# Designing a minibinder against a cupin domain

A site that mixes exposed nonpolar strands with acidic loops poses a chemical problem. A binder must cover the nonpolar surface while replacing the water it strips from nearby carboxylates and backbone amides. The target here was a (S)-ureidoglycine aminohydrolase cupin domain-containing protein, and the binder was a 93-residue minibinder.

Target sequence: MNNTTALTSAADADERWEPFVHEGVQVGEVHWLSQEIRDSGPVVSGLWRISAEAGAQLPYAVAGTEMFQVLEGEAVLEQVDGTSIKLVPGVIISLPDGYTATWRTSSDFKKFFVVA

Starting binder: SSRERYPEVFSADVAREAFGLSADDDIEFSSEITPNYTEYTYRYGDSSLQIAVFKKFVFLRYKRGRITYISIAPASESPEDVKRRLLRDIPRQ

Backbone model:
């Protein structure tokens, strides 16, 4: 049986982080991990990080289910109905397909995410 | 079906543009049809543009050099909008 090499992230290895661009604007950086195609749909995972300045206010929209855990920093998801979700290190959240909100981060931020 | 429109919208010329190539450059095209999705792939050397169209979602992966762009969009989004976003969001050379 052939072993499949496990994927790992090295938190500060600059060459593994790539610009993440939305609407022509860089909104942080991504370190991709899993990029799989399954019968039911794609499965993608990785790390995302953003500076406080770049992440001050972003539109946030999810296609597929996104689960993530906050690794560093703090952010808020401001929802259309006026409620907010506070995101701090250790928080785990699941966002459903079609979820939208406004993302605001007040500090340099990093999360581990899976979209499926 | 949106599966049929993706090769027409993401033509070889679109892939050449995404890879920074001229109209005269030969690129490779392949496709795979399964019961659950249809996949279209353009390749030139180490560059690739892969589009997998599922019932509910479209997965798009662009690679060129050290750059990887990944997009997952609802299948209801028009292929033209998916293309426009790709070309806007990948790095220019």
């Amino acid at each position: 049986m052939n072993n499949t090499t496990a994927l790992t992230s090295a938190a500060d290895a600059d060459e593994r982080w790539e610009p993440f661009v939305h609407e022509g604007v860089q909104v942080g950086e991504v370190h991709w991990l899993s990029q799989e195609i399954r019968d039911s749909g794609p499965v993608v995972s990785g790390l995302w990080r953003i500076s406080a300045e770049a992440g001050a206010q972003l539109p946030y929209a999810v296609a597929g289910t996104e689960m993530f855990q906050v690794l560093e920093g703090e952010a808020v998801l401001e929802q259309v109905d006026g409620t907010s979700i506070k995101l701090v290190p250790g928080v785990i959240i699941s966002l459903p397909d079609g979820y939208t909100a406004t993302w605001r981060t007040s500090s340099d931020f990093k999360k581990f995410f899976v979209v499926a | 079906s949106s599966r049929e429109r993706y090769p027409e919208v993401f033509s070889a010329d679109v892939a050449r543009e995404a890879f920074g190539l001229s109209a005269d450059d030969d690129i490779e095209f392949s496709s795979e049809i399964t019961p659950n999705y249809t996949e279209y792939t353009y390749r030139y050397g180490d560059s690739s543009l892969q589009i997998a169209v599922f019932k509910k979602f479209v997965f798009l992966r662009y690679k060129r050099g050290r750059i990887t762009y990944i997009s997952i969009a609802p299948a209801s989004e028009s292929p033209e909008d998916v293309k426009r976003r790709l070309l806007r969001d990948i790095p220019r050379q």

All structures and outcomes were computational predictions, and none was tested in the laboratory. Each candidate was made from, and compared with, the parent sequence, meaning the best design up to that point.

## The target's Ile37–Pro42 patch and Glu23 loop

The first candidate, Phe54Ile, underperformed badly in silico. From a binder loop, Phe54 had lain against the target's Ile37, Gly41 and Pro42, whereas the mutant had no reliably placed complex. A flat ring probably covered the shallow glycine-proline surface better than a short, branched side chain could.

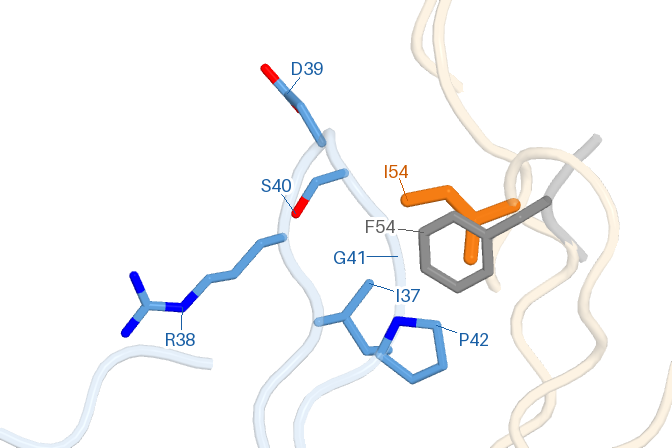
Phe54Ile beside target Ile37, Gly41 and Pro42, with the old side chain gray, the new one orange and target residues blue. In every panel, a dashed line is a polar contact in that particular model; the text counts only contacts that most of the models share.

Arg88Leu, in the binder's third helix, was predicted to bind better and became the parent sequence. Arg88 had formed a salt bridge with the target's Glu23 and rested against Glu23 and Gly24. Leucine kept the contact with both, while the binder's Arg84 took over the salt bridge. The helix apparently gained a less flexible, nonpolar contact without giving up charge pairing.

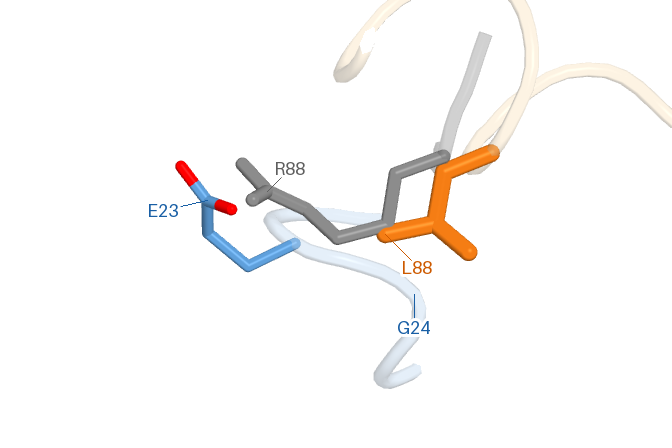
Arg88Leu with target Glu23 and Gly24.

Phe57Val with Phe59Leu was predicted to bind far worse. In the binder's fourth strand, Phe57 had met the target's Ala63, Gly64 and Asp97, and Phe59 had covered Ile37 and Pro42. No dependable binding mode remained. Removing two rings probably left too little contact surface, though their separate contributions were unresolved.

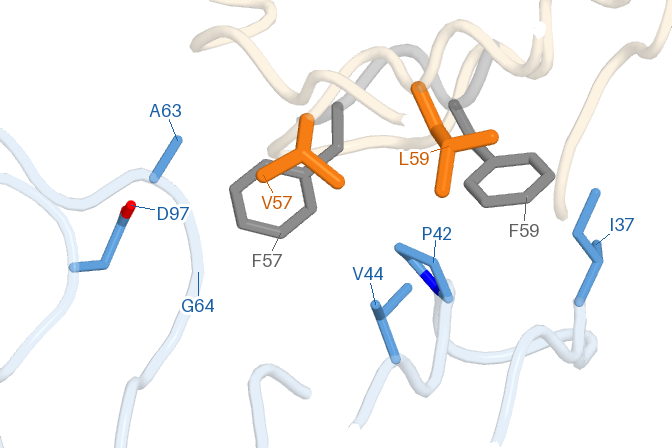
Phe57Val and Phe59Leu near target Ile37, Pro42, Ala63, Gly64 and Asp97.

Combining Phe59His and Ile67Val also led to marked underperformance in silico. His59 kept the target's Pro42 but lost Ile37, and the binder's Ile72 lost target Val44. Position 67 only grazed the target's Glu18 with either side chain. The smaller, more polar ring at 59 was therefore the likelier cause.

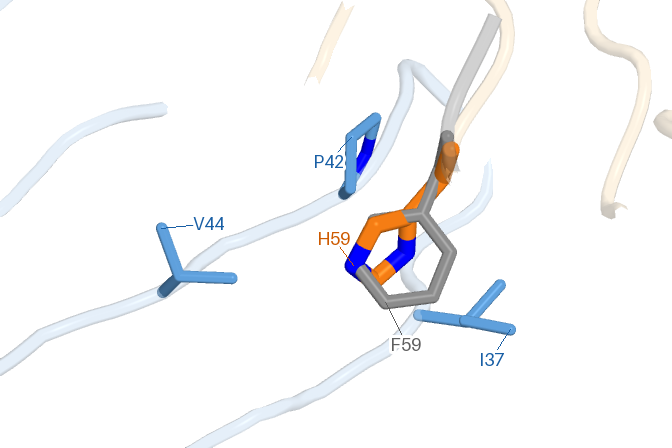
Phe59His with target Ile37, Pro42 and Val44.

With Asp89His, predicted binding was much worse. Asp89, in the third helix, had touched the target's Val21 and His22 and hydrogen-bonded to the backbone of Glu23 and Gly24. The mutant could not be placed with confidence. A compact carboxylate can accept hydrogen bonds from successive backbone amides, an arrangement histidine probably could not reproduce.

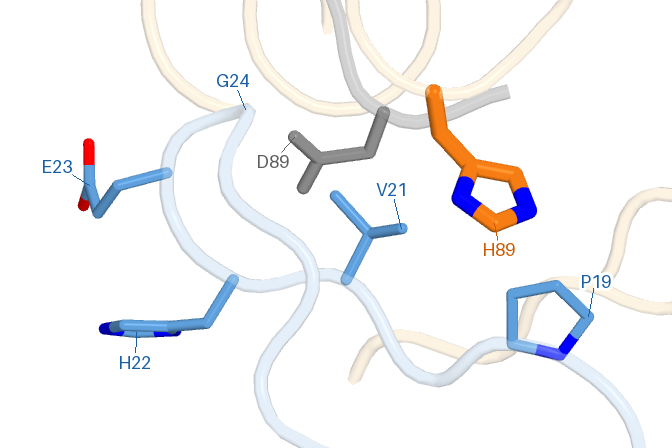
Asp89His beside target Val21, His22, Glu23 and Gly24.

## The target's Asp97 rim and neighboring strands

Pro74Arg outperformed the parent sequence in silico and was carried forward. Proline, in the binder's fifth strand, had only brushed the target's Ala63, whereas arginine reached Asp97 and formed a salt bridge. This pairing seemed to outweigh the loss of contact between binder Ile72 and target Val44.

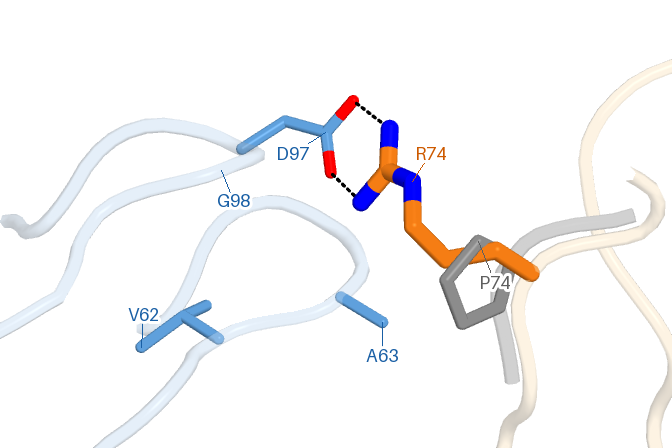
Pro74Arg near target Ala63 and Asp97.

The candidate carrying Phe54Trp, Phe57Tyr, Arg66Asp and Ser71Gln was predicted to bind better, and all four mutations were kept. Trp54 preserved the contacts with target Ile37, Gly41 and Pro42 and added hydrogen bonds to the backbone of Arg38 and Asp39. Tyr57 traded target Ala63 for Pro42 and hydrogen-bonded to Asp97, while binder Ile72 regained target Val44. Position 66 stayed peripheral, and 71 made no lasting contact. Rings bearing polar groups offered a plausible explanation, but no single mutation could be credited.

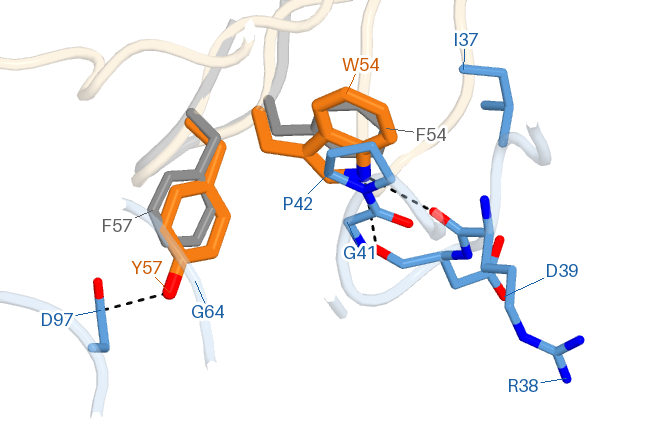
Phe54Trp and Phe57Tyr with target Ile37, Arg38, Asp39, Pro42 and Asp97.

Ile51Val left predicted binding essentially unchanged and was not retained. Neither side chain, in the binder's third strand, consistently reached the target. Binder Ile70 lost contact with target Val44, at no evident cost.

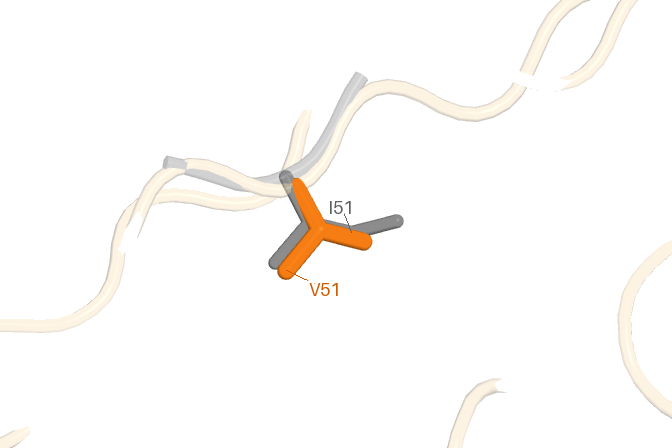
Ile51Val, with no target residue close enough to be drawn.

Together, Tyr37Leu, Tyr69Leu, Ile72Val and Arg85Gln underperformed severely in silico, leaving no credible placement of the binder. Tyr37 had contacted the target's Ile37 and Asp39, Tyr69 had skimmed Val21, Ile72 had nestled against Pro42, Val44 and Val115, and Arg85 had paired with Glu23. The candidate shrank three side chains and removed a charge, so the cause could not be narrowed to one position.

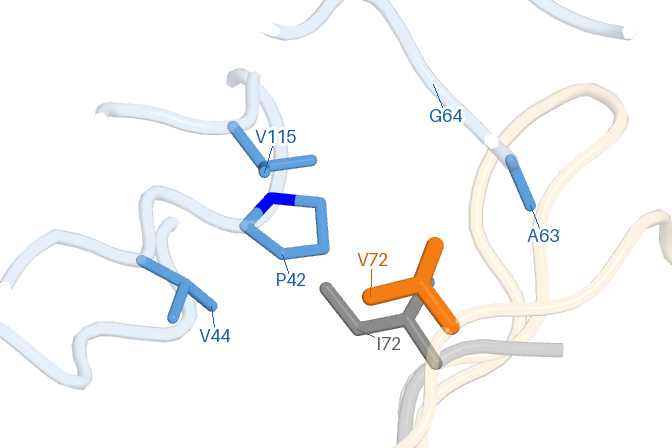
Ile72Val with target Pro42, Val44 and Val115.

Phe59Leu paired with Thr68Arg was predicted to bind worse. Leu59 retained the target's Pro42 but lost Ile37 and Val44. In the binder's fifth strand, Thr68 had made backbone hydrogen bonds to target Glu18 and Trp32 and leaned against Trp32. Arg68 replaced these interactions with a salt bridge to Glu18, but sat near the like-charged target Arg16. Binder Arg61 also lost its hydrogen bond to target Gln35. Either mutation could have been responsible.

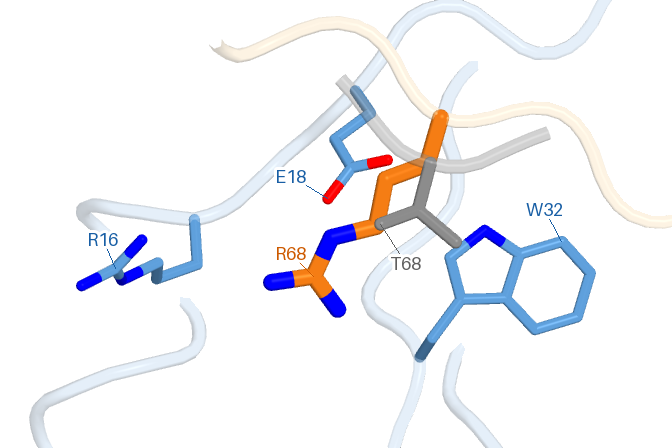
Thr68Arg among target Arg16, Glu18 and Trp32.

## Around the target's Ile37 and Asp39

Ala52Lys, in the binder's third strand, underperformed in silico. Alanine had scarcely reached the target's Ile37, and lysine pressed against it. Although a few contacts appeared elsewhere, binder Phe59 lost target Ile37, Tyr57 lost Pro42 and Ile70 lost Val44. The long side chain seemed to disturb packing that was already in place.

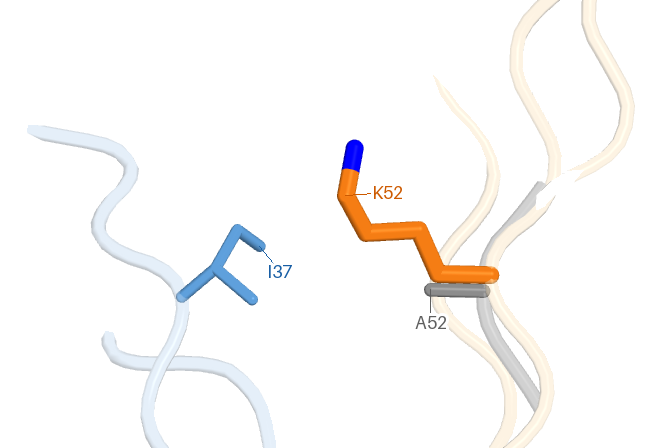
Ala52Lys beside target Ile37.

For Ala52Arg, the prediction was far worse binding than the parent sequence. Arginine likewise reached the target's Ile37, while binder Tyr37 lost that residue, Tyr57 lost target Pro42 and Asn36 lost target Asp39. Both results suggested that a long, charged side chain here crowded its neighbors.

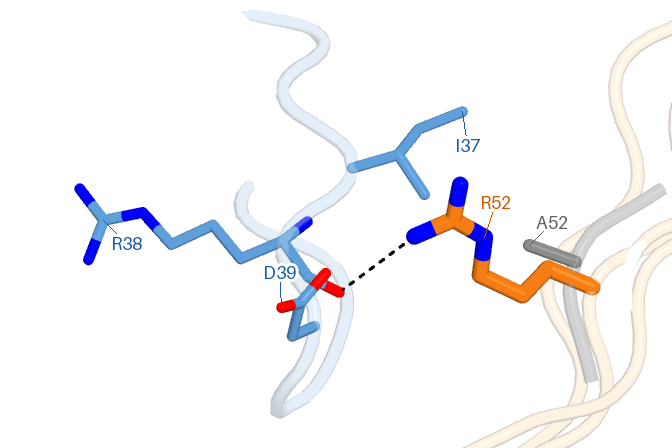
Ala52Arg near target Ile37, Arg38 and Asp39.

Tyr37Arg, in the binder's second strand, was predicted to bind worse. Tyrosine had touched the target's Ile37 and Asp39. Arginine left Ile37 and formed a salt bridge with Asp39, which also gained hydrogen bonds from binder Thr34 and Asn36. Exposed polar contacts compete with water, and these apparently did not repay the loss of aromatic packing.

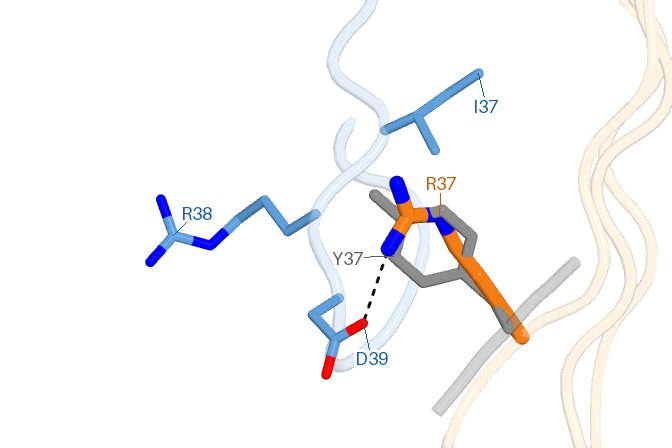
Tyr37Arg with target Ile37, Arg38 and Asp39.

## The periphery and the nonpolar center

The pair Thr41Val and Ile67Thr outperformed in silico and entered the parent sequence. Binder position 41, in the second strand, had no persistent target contact before or after, and position 67, in the fifth, still only grazed the target's Glu18. The contacts did not explain the gain.

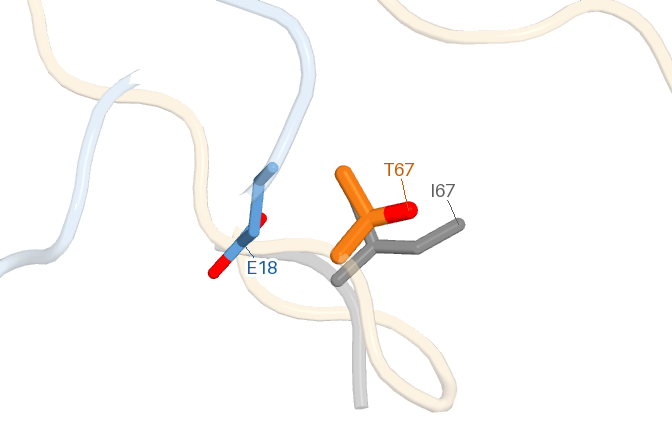
Ile67Thr near target Glu18.

Phe59Tyr performed on a par with the parent sequence in silico and was not adopted. Tyrosine kept the target's Ile37, Pro42 and Val44, though it lost Gln35. Set beside the leucine and histidine candidates, this suggested that a six-membered aromatic ring suited the position, with no net benefit from a hydroxyl.

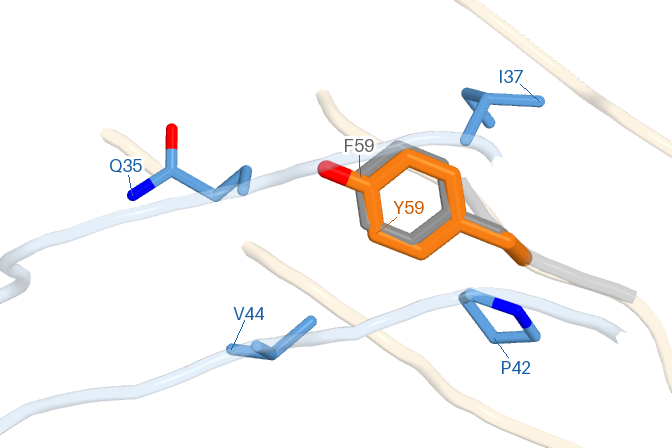
Phe59Tyr with target Gln35, Ile37, Pro42 and Val44.

Tyr37Arg combined with Ile72Asp was predicted to bind much worse. Arg37 again exchanged the target's Ile37 for a salt bridge with Asp39. Asp72 only skimmed target Pro42, Val44 and Val115, where isoleucine had fitted closely, and binder Thr68 lost its backbone hydrogen bond to target Trp32. Tyr37Arg alone had cost less on an earlier parent sequence, so a carboxylate on this nonpolar patch probably added to the penalty.

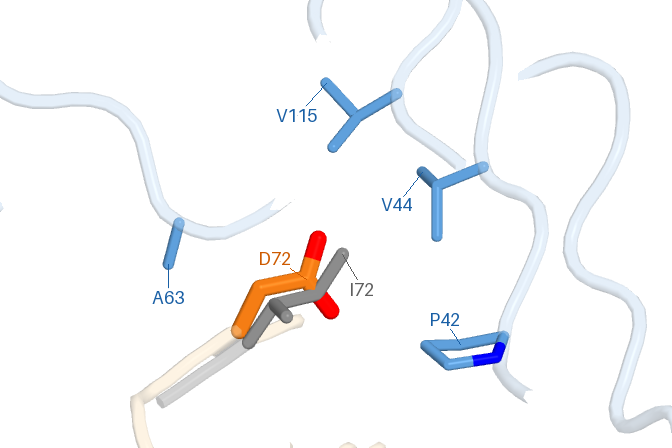
Ile72Asp among target Pro42, Val44, Ala63 and Val115.

## The target's loops at Glu23, Asp39 and Asp97

A candidate with Trp54Phe and Asp89Arg underperformed by a wide margin in silico. Phe54 still covered the target's Ile37, Gly41 and Pro42 and added Ser40, but could not hydrogen-bond to the backbone of Arg38 and Asp39. Arg89 kept only target Val21, losing His22 and the hydrogen bonds to Glu23 and Gly24. Both mutations thus removed bonds to the target's backbone, and the earlier Asp89His result suggested that position 89 contributed substantially.

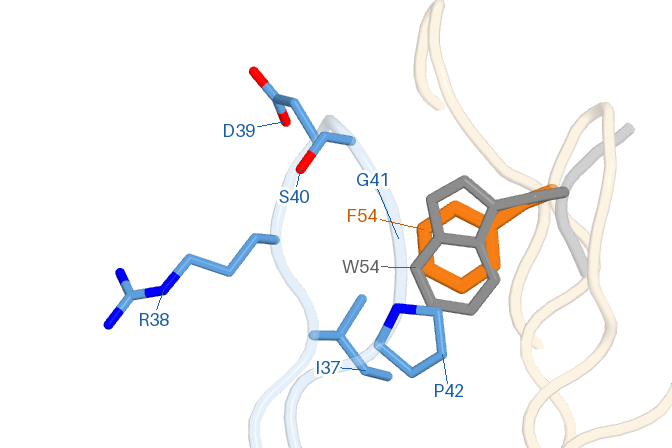
Trp54Phe beside the target segment from Ile37 to Pro42.

Trp54Phe, Asp66Arg, Arg74Pro and Leu88Arg, all returns to starting residues, were together predicted to bind worse. Phe54 again lacked the backbone hydrogen bonds, Pro74 gave up the salt bridge to target Asp97, and position 66 remained marginal. Arg88 paired with target Glu23, but binder Arg85 lost its own salt bridge there. This agreed with the earlier gains without apportioning them.

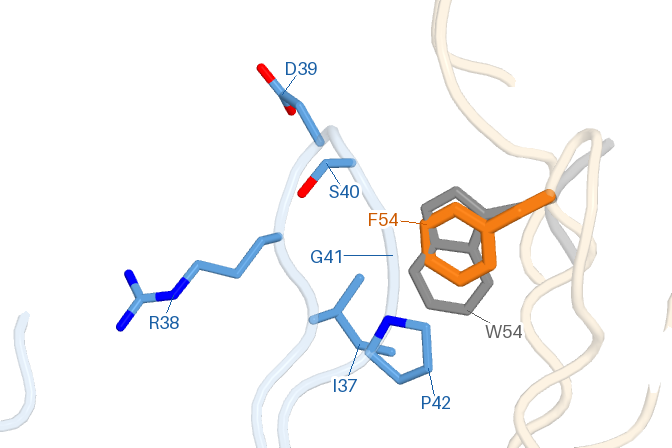
Trp54Phe with target Ile37, Arg38, Asp39, Ser40, Gly41 and Pro42.

Arg74Ile underperformed in silico. Like the original proline, isoleucine merely brushed the target's Ala63, and the salt bridge to Asp97 disappeared. This single mutation supported the inference that arginine helped through its reach and charge.

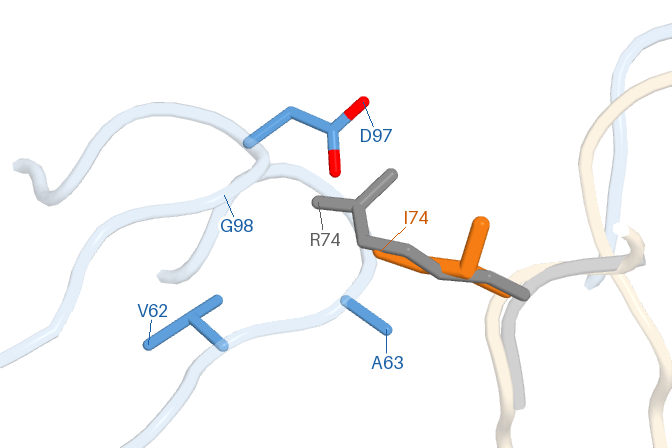
Arg74Ile near target Val62, Ala63, Asp97 and Gly98.

## What the target asks of a binder

The best design was the candidate that introduced Thr41Val and Ile67Thr, having inherited Phe54Trp, Phe57Tyr, Arg66Asp, Ser71Gln, Pro74Arg and Arg88Leu. It had a confidently modelled interface and was predicted to bind far better than the starting binder.

Final binder: SSRERYPEVFSADVAREAFGLSADDDIEFSSEITPNYTEYVYRYGDSSLQIAVWKKYVFLRYKRGDTTYIQIARASESPEDVKRRLLLDIPRQ

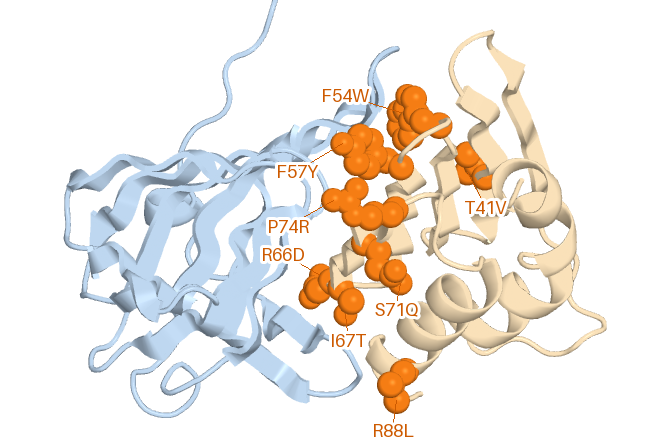
The final complex, with the target pale blue, the binder pale orange and side chains that differ from the start shown as orange spheres.

The predictions favored broad nonpolar coverage of the target's Ile37, Pro42, Val44 and Val115. The binder supplied this with aromatic rings at 37, 54, 57 and 59 and isoleucine at 72. Trp54 and Tyr57 added hydrogen bonds at the patch's edges, although they were introduced only in combination.

Around that center, the predictions favored binder Arg74 opposite target Asp97 and binder Asp89 against the backbone of the Glu23–Gly24 loop. Leucine was preferred at binder position 88, with Arg84 and Arg85 left to pair with target Glu23. Binder Thr68 held backbone hydrogen bonds to target Glu18 and Trp32, while Arg61 and Ile70, which were never varied, engaged target Gln35.

The predictions argued against shrinking the aromatic side chains, putting a long, charged residue at binder position 52, placing a carboxylate at 72 or replacing Asp89 with histidine or arginine. They also disfavored new salt bridges that came at the expense of existing packing or backbone hydrogen bonds.